# A nanobody against the POU-specific domain of POU5F1

The target is the POU-specific domain of POU domain, class 5, transcription factor 1 from Macaca mulatta: DIKALQKELEQFAKLLKQKRITLGYTQADVGLTLGVLFGKVFSQTTICRFEALQLSFKNMCKLRPLLQKWVEEAD

The starting binder is a nanobody (VHH): QLQLVESGGGLVQAGGSMRLSCAASGSISKYVMGWHRQAPGKQRELVAAIFRGFTFYDDSVKGRFTISRDNTKNTVYLQMNSLKVEDTAVYYCARYDNDPNGDPYWGQGTQVTVSS

The site combines helical target residues, including D29, L32, T33, V36, L37, W70 and E73, with loop residues such as G24, Y25, V41 and A74. The nanobody meets it with its three binding loops, CDR1, CDR2 and CDR3. Numbering runs sequentially along each chain and follows no antibody scheme.

Every structure and outcome here comes from computation, and no affinity has been measured. Each step mutates the parent sequence, meaning the best binder so far, and is compared with it.

## CDR2 and its neighbouring loops

Q: Binder F54 lies against target Y25, T33, L37, W70, E73 and A74. What does F54Y do?

A: Computed binding goes down, and the variant has no reliable pose. Tyrosine adds only a hydroxyl, which may be hard to accommodate in this largely nonpolar pocket.

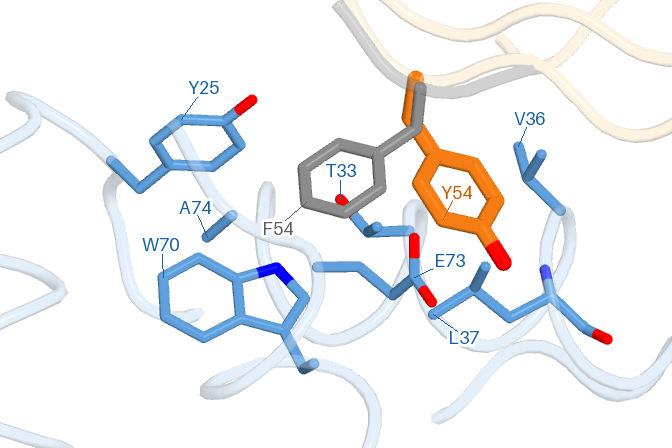
F54Y is laid onto the parent's pose, with the old side chain gray, the new one orange and target residues, including Y25, L37 and W70, blue. Here and below, any dashes link polar atoms that lie close in one sampled model; the text goes by what most predictions agree on, which may be fewer bonds.

Q: Binder R52 forms a salt bridge with target D29, hydrogen-bonds to the G24 backbone and rests on Y25, while binder P100 touches target V41. What follows from R52Y/P100M?

A: Predicted affinity decreases. The new contacts are uncertain. Tyrosine cannot form the salt bridge, but losing the rigid proline could also matter.

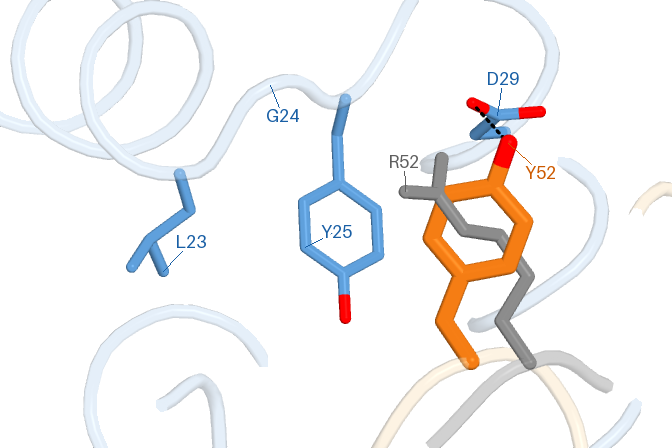
R52Y is shown with target L23, G24, Y25 and D29.

Q: Binder F51 sits against target D29 and L32. How does F51V fare?

A: The predicted effect is negative. No dependable pose emerges, but valine probably covers less of the helix than the ring does.

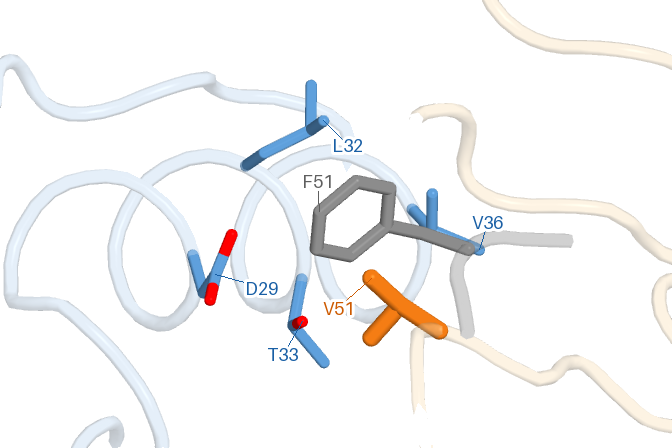
F51V appears beside target D29, L32, T33 and V36.

Q: In CDR1, binder V32 contacts target L32 and V36. What happens with V32L?

A: The variant is expected to be a weaker binder, and its placement is unresolved. Both side chains are hydrophobic, so leucine's shape may be the difficulty.

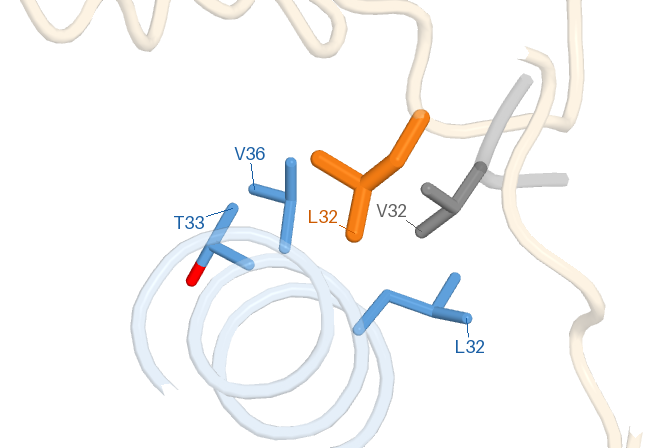
Binder mutation V32L is drawn with target L32, T33 and V36.

Q: R52W puts an indole where the binder's arginine meets target G24, Y25 and D29. What is the result?

A: Computed binding drops, with no trustworthy pose. Tryptophan could in principle lie against Y25, but it has no charge to pair with D29, a likely cost.

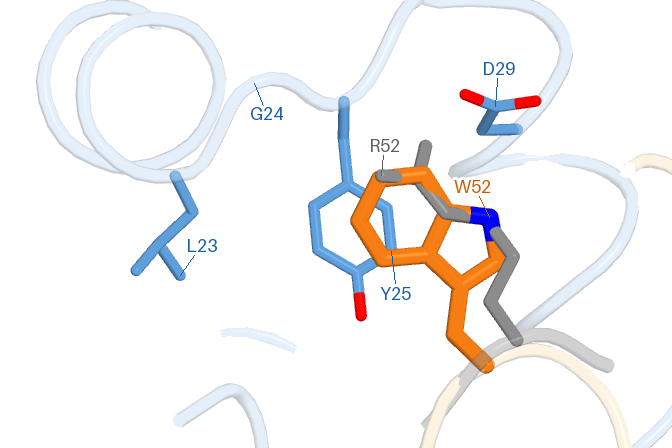
R52W is seen near target G24, Y25 and D29.

Q: Binder V32 touches target L32 and V36, and binder F56 also leans on V36. What does V32I/F56Y do?

A: Predicted affinity increases, and this variant becomes the parent sequence. Binder I32 keeps both contacts and adds target G35, while Y56 only grazes V36. Unlike leucine, isoleucine adds bulk while keeping valine's branch near the backbone, which may suit this surface. Neither mutation is tested alone, so the gain belongs to the pair.

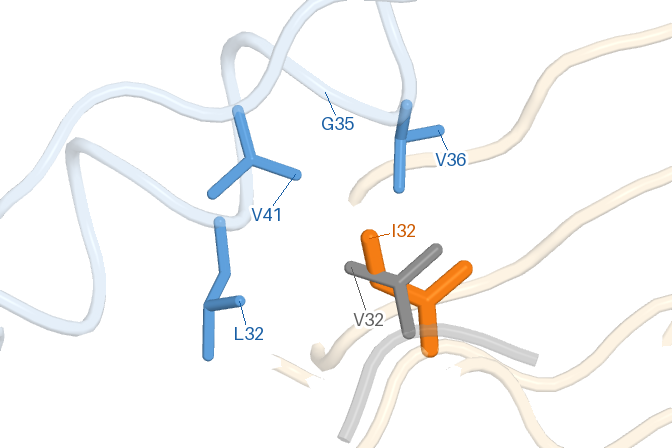
V32I is shown with target L32, G35, V36 and V41.

## Around target L32 and V36

Q: Binder F51 covers target D29 and L32, and binder Y56 brushes target V36. How does F51V/Y56R compare?

A: Computed binding goes down. V51 contacts target L32, T33 and V36 but not D29, R56 rests on V36, and binder I32 loses target G35. Valine is the likelier cause, since F51V alone also lowers predicted affinity.

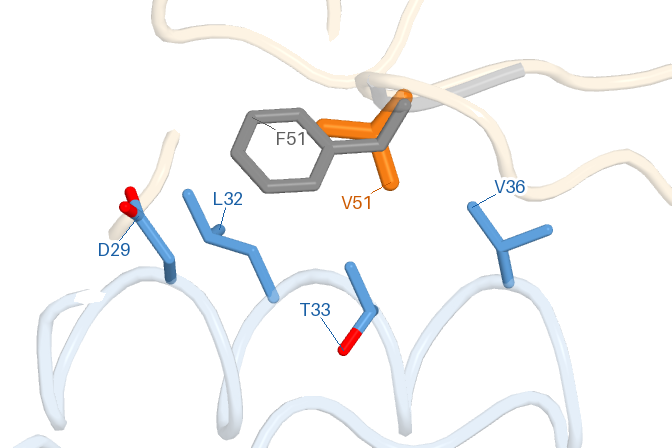
F51V is pictured against target D29, L32, T33 and V36.

Q: Binder I50 hardly reaches target V36, while its neighbour F51 lies on target D29 and L32. What comes of I50L/F51S?

A: The predicted effect is strongly negative, and the binder cannot be placed reliably. Trading a ring for a small polar group plausibly removes packing, though I50L may contribute.

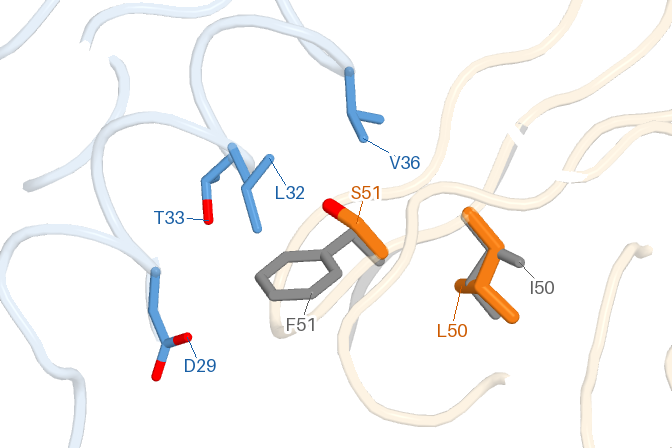
I50L/F51S is overlaid on the parent's pose by target D29, L32, T33 and V36.

Q: In CDR3, binder D97 has no consistent target contact and N98 sits on target L32. What does D97S/N98K change?

A: Computed binding stays about level, and the parent sequence is kept. S97 skims target L32, K98 skims L32 and V41, and binder F51 picks up target T33. The shift toward positive charge seems to matter little here, perhaps because both positions lie at the rim.

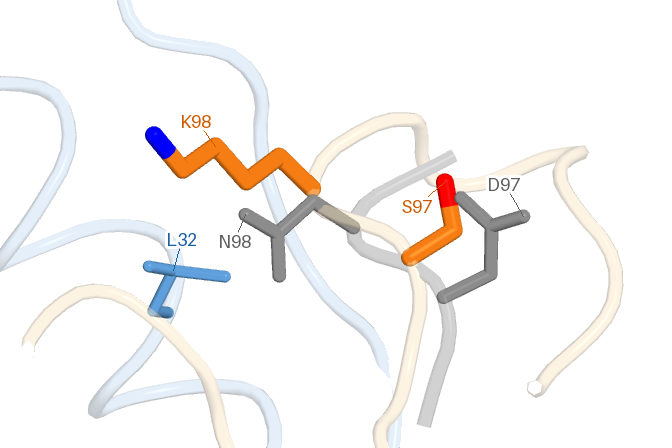
D97S/N98K is drawn beside target L32.

## CDR2 along the target helices

Q: In the parent sequence, F51 meets target D29 and L32, and F54 nestles among target Y25, T33, V36, L37, W70, E73 and A74. What about F51I/F54N?

A: Predicted affinity decreases sharply, leaving no credible pose. Both rings are gone, and asparagine is probably too small and polar for the pocket, but the two effects cannot be separated.

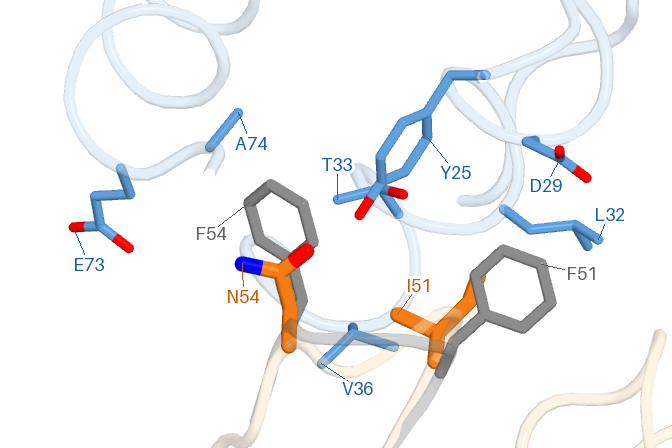
F51I/F54N is laid onto the parent's pose near target Y25, D29, L32 and T33.

Q: F51T places threonine where the binder's ring contacts target D29 and L32. How does this step turn out?

A: The variant is expected to be a much weaker binder. Its contacts are unresolved, but so large a loss from one mutation suggests that position 51 needs a broad nonpolar surface.

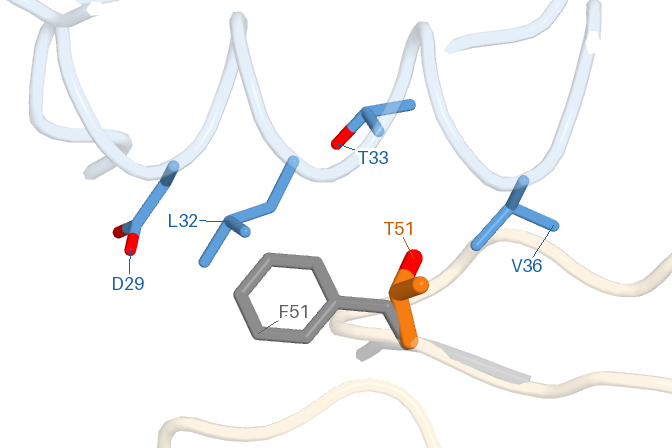
F51T is superimposed on the parent's pose with target D29, L32, T33 and V36.

Q: Binder F54 occupies the pocket lined by target Y25, L37 and W70, and binder T55 just reaches target V36. What does F54K/T55I do?

A: Computed binding falls steeply, without a dependable pose. Burying lysine's charge is probably costly even with target E73 nearby. The share due to T55I is unknown.

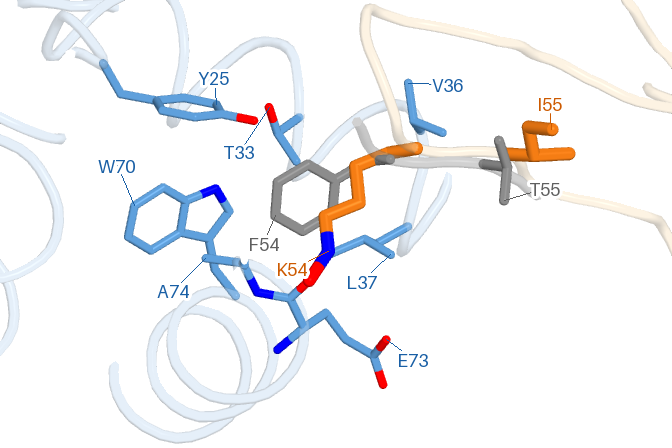
F54K/T55I is shown with target residues including Y25, V36, W70 and E73.

Q: F51S/Y56M replaces the binder's ring on target D29 and L32, along with the tyrosine that grazes target V36. What is the outcome?

A: The predicted effect is large and negative, and no pose is convincing. Both variants carrying F51S fare similarly, which points toward serine and says little about methionine.

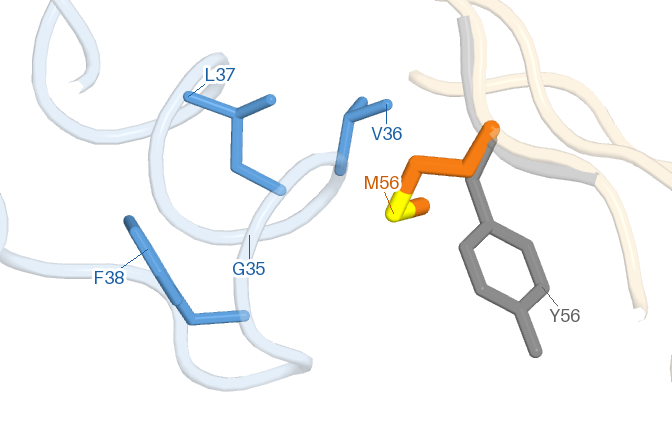
Y56M is placed on the parent's pose beside target G35, V36, L37 and F38.

Q: Binder I50 makes only glancing contact with target V36. What happens with I50W?

A: Predicted affinity decreases. W50 still scarcely meets V36, and binder F51 gains target T33. These contacts do not explain the loss.

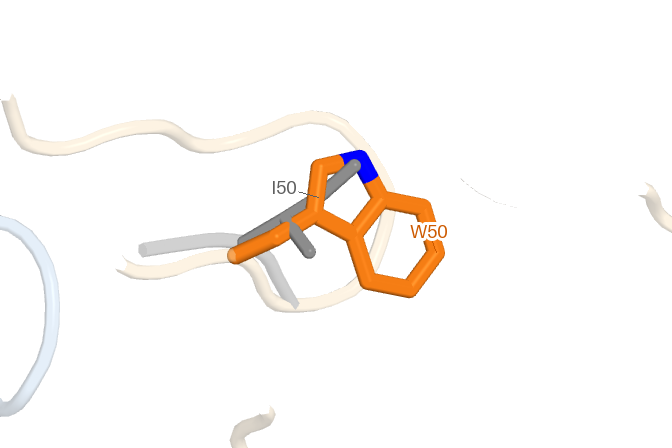
I50W is shown with no target residue close enough to draw.

Q: Binder F51 rests on target D29 and L32, and F54 sits in the target's Y25, L37 and W70 pocket. How does F51I/F54Q fare?

A: Computed binding goes far down, with no reliable placement. Glutamine is longer than asparagine, yet the result resembles that of F51I/F54N, consistent with lost aromatic packing at either or both positions.

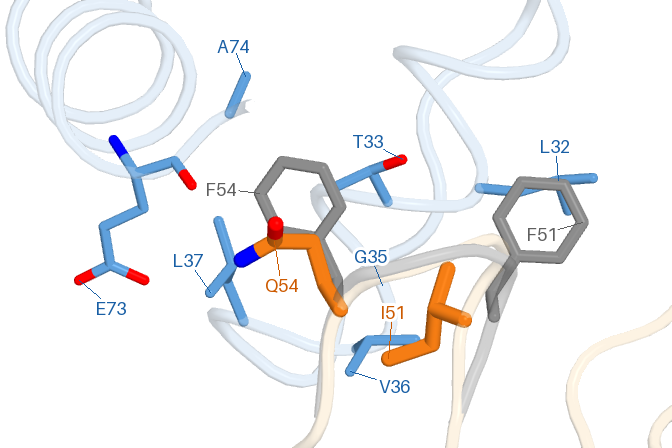
F51I/F54Q is overlaid on the parent's pose near target L32, T33, L37 and E73.

Q: R52S/F54Y alters the binder's link to target G24, Y25 and D29 as well as its ring in the adjoining pocket. What follows?

A: A much weaker binder is expected, and its pose is uncertain. The loss exceeds that of F54Y alone, suggesting an added cost from removing arginine, although the parent sequences differ.

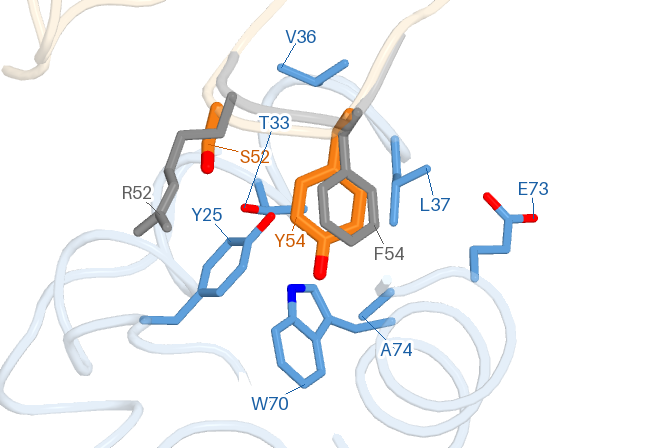
R52S/F54Y is laid onto the parent's pose with target Y25, T33, L37 and W70 among the residues drawn.

Q: Binder I32 touches target L32, G35 and V36, and binder F51 touches target D29 and L32. What does I32S/F51K do?

A: Predicted affinity decreases greatly. Lysine could in principle pair with target D29, but no reliable pose supports that. Making both side chains polar probably strips the hydrophobic cover from target L32.

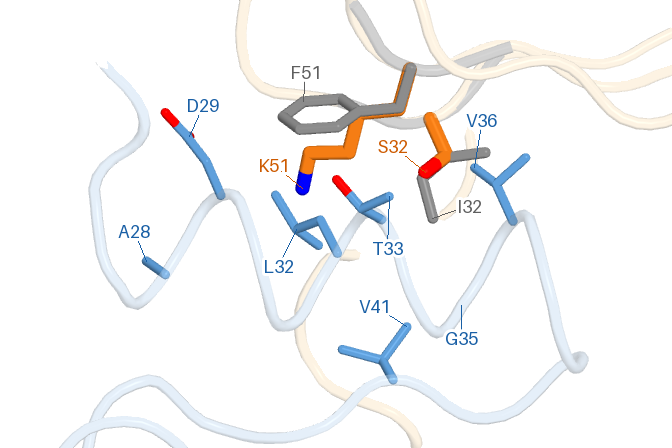
I32S/F51K is set on the parent's pose beside target D29, L32, G35 and V36.

Q: Binder Y56 lightly touches target V36. What does Y56R do by itself?

A: Computed binding goes up, and the mutation joins the parent sequence. R56 settles against V36, probably using the nonpolar stretch of its flexible side chain, and no salt bridge appears. This supports the inference that valine causes the loss in F51V/Y56R.

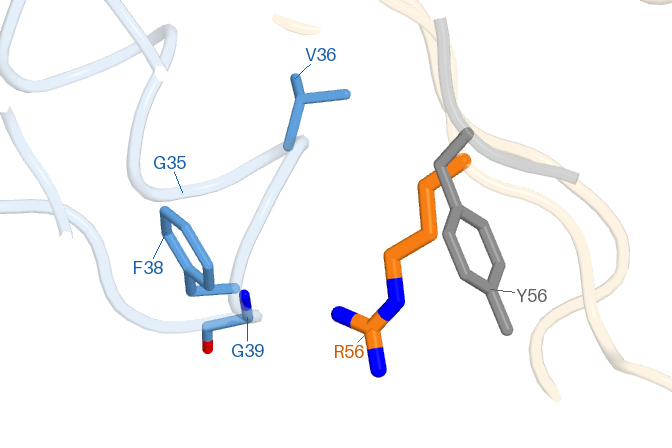
Y56R is shown with target G35, V36, F38 and G39.

## The whole interface

The best design overall carries V32I/F56R relative to the start: QLQLVESGGGLVQAGGSMRLSCAASGSISKYIMGWHRQAPGKQRELVAAIFRGFTRYDDSVKGRFTISRDNTKNTVYLQMNSLKVEDTAVYYCARYDNDPNGDPYWGQGTQVTVSS

It is expected to be a much stronger binder than the starting nanobody, and its interface is modelled with moderate confidence.

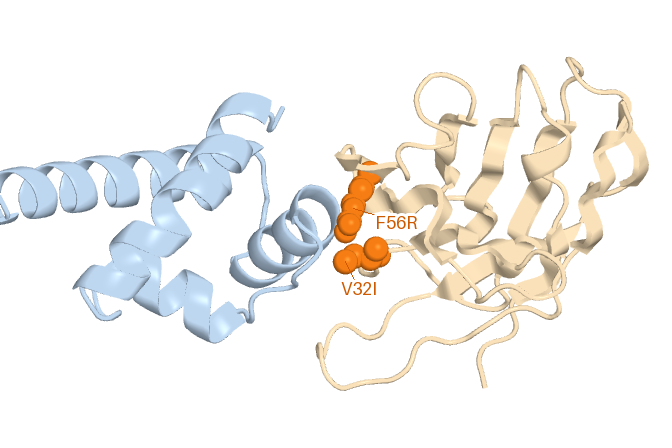
The final complex shows the target in pale blue, the binder in pale orange and the side chains that differ from the start as orange spheres.

The predictions favor an interface carried by CDR2. Binder F51 lies on target D29 and L32, and binder F54 fills the pocket formed by target Y25, T33, L37, W70, E73 and A74. Phenylalanine is preferred at both, with even tyrosine lowering predicted affinity at 54. At binder position 52 they favor arginine, which pairs with target D29 and hydrogen-bonds to the G24 backbone.

Around target V36, the favored binder residues are R56 and a beta-branched hydrophobic side chain at 32, although isoleucine's benefit is seen only together with F56Y. Binder N98 adds contact with target L32, but positions 97 and 98 tolerate the one paired change tried.

The predictions argue against small or polar replacements for the binder's F51 and F54, aromatic residues at 52, leucine at 32 and tryptophan at 50.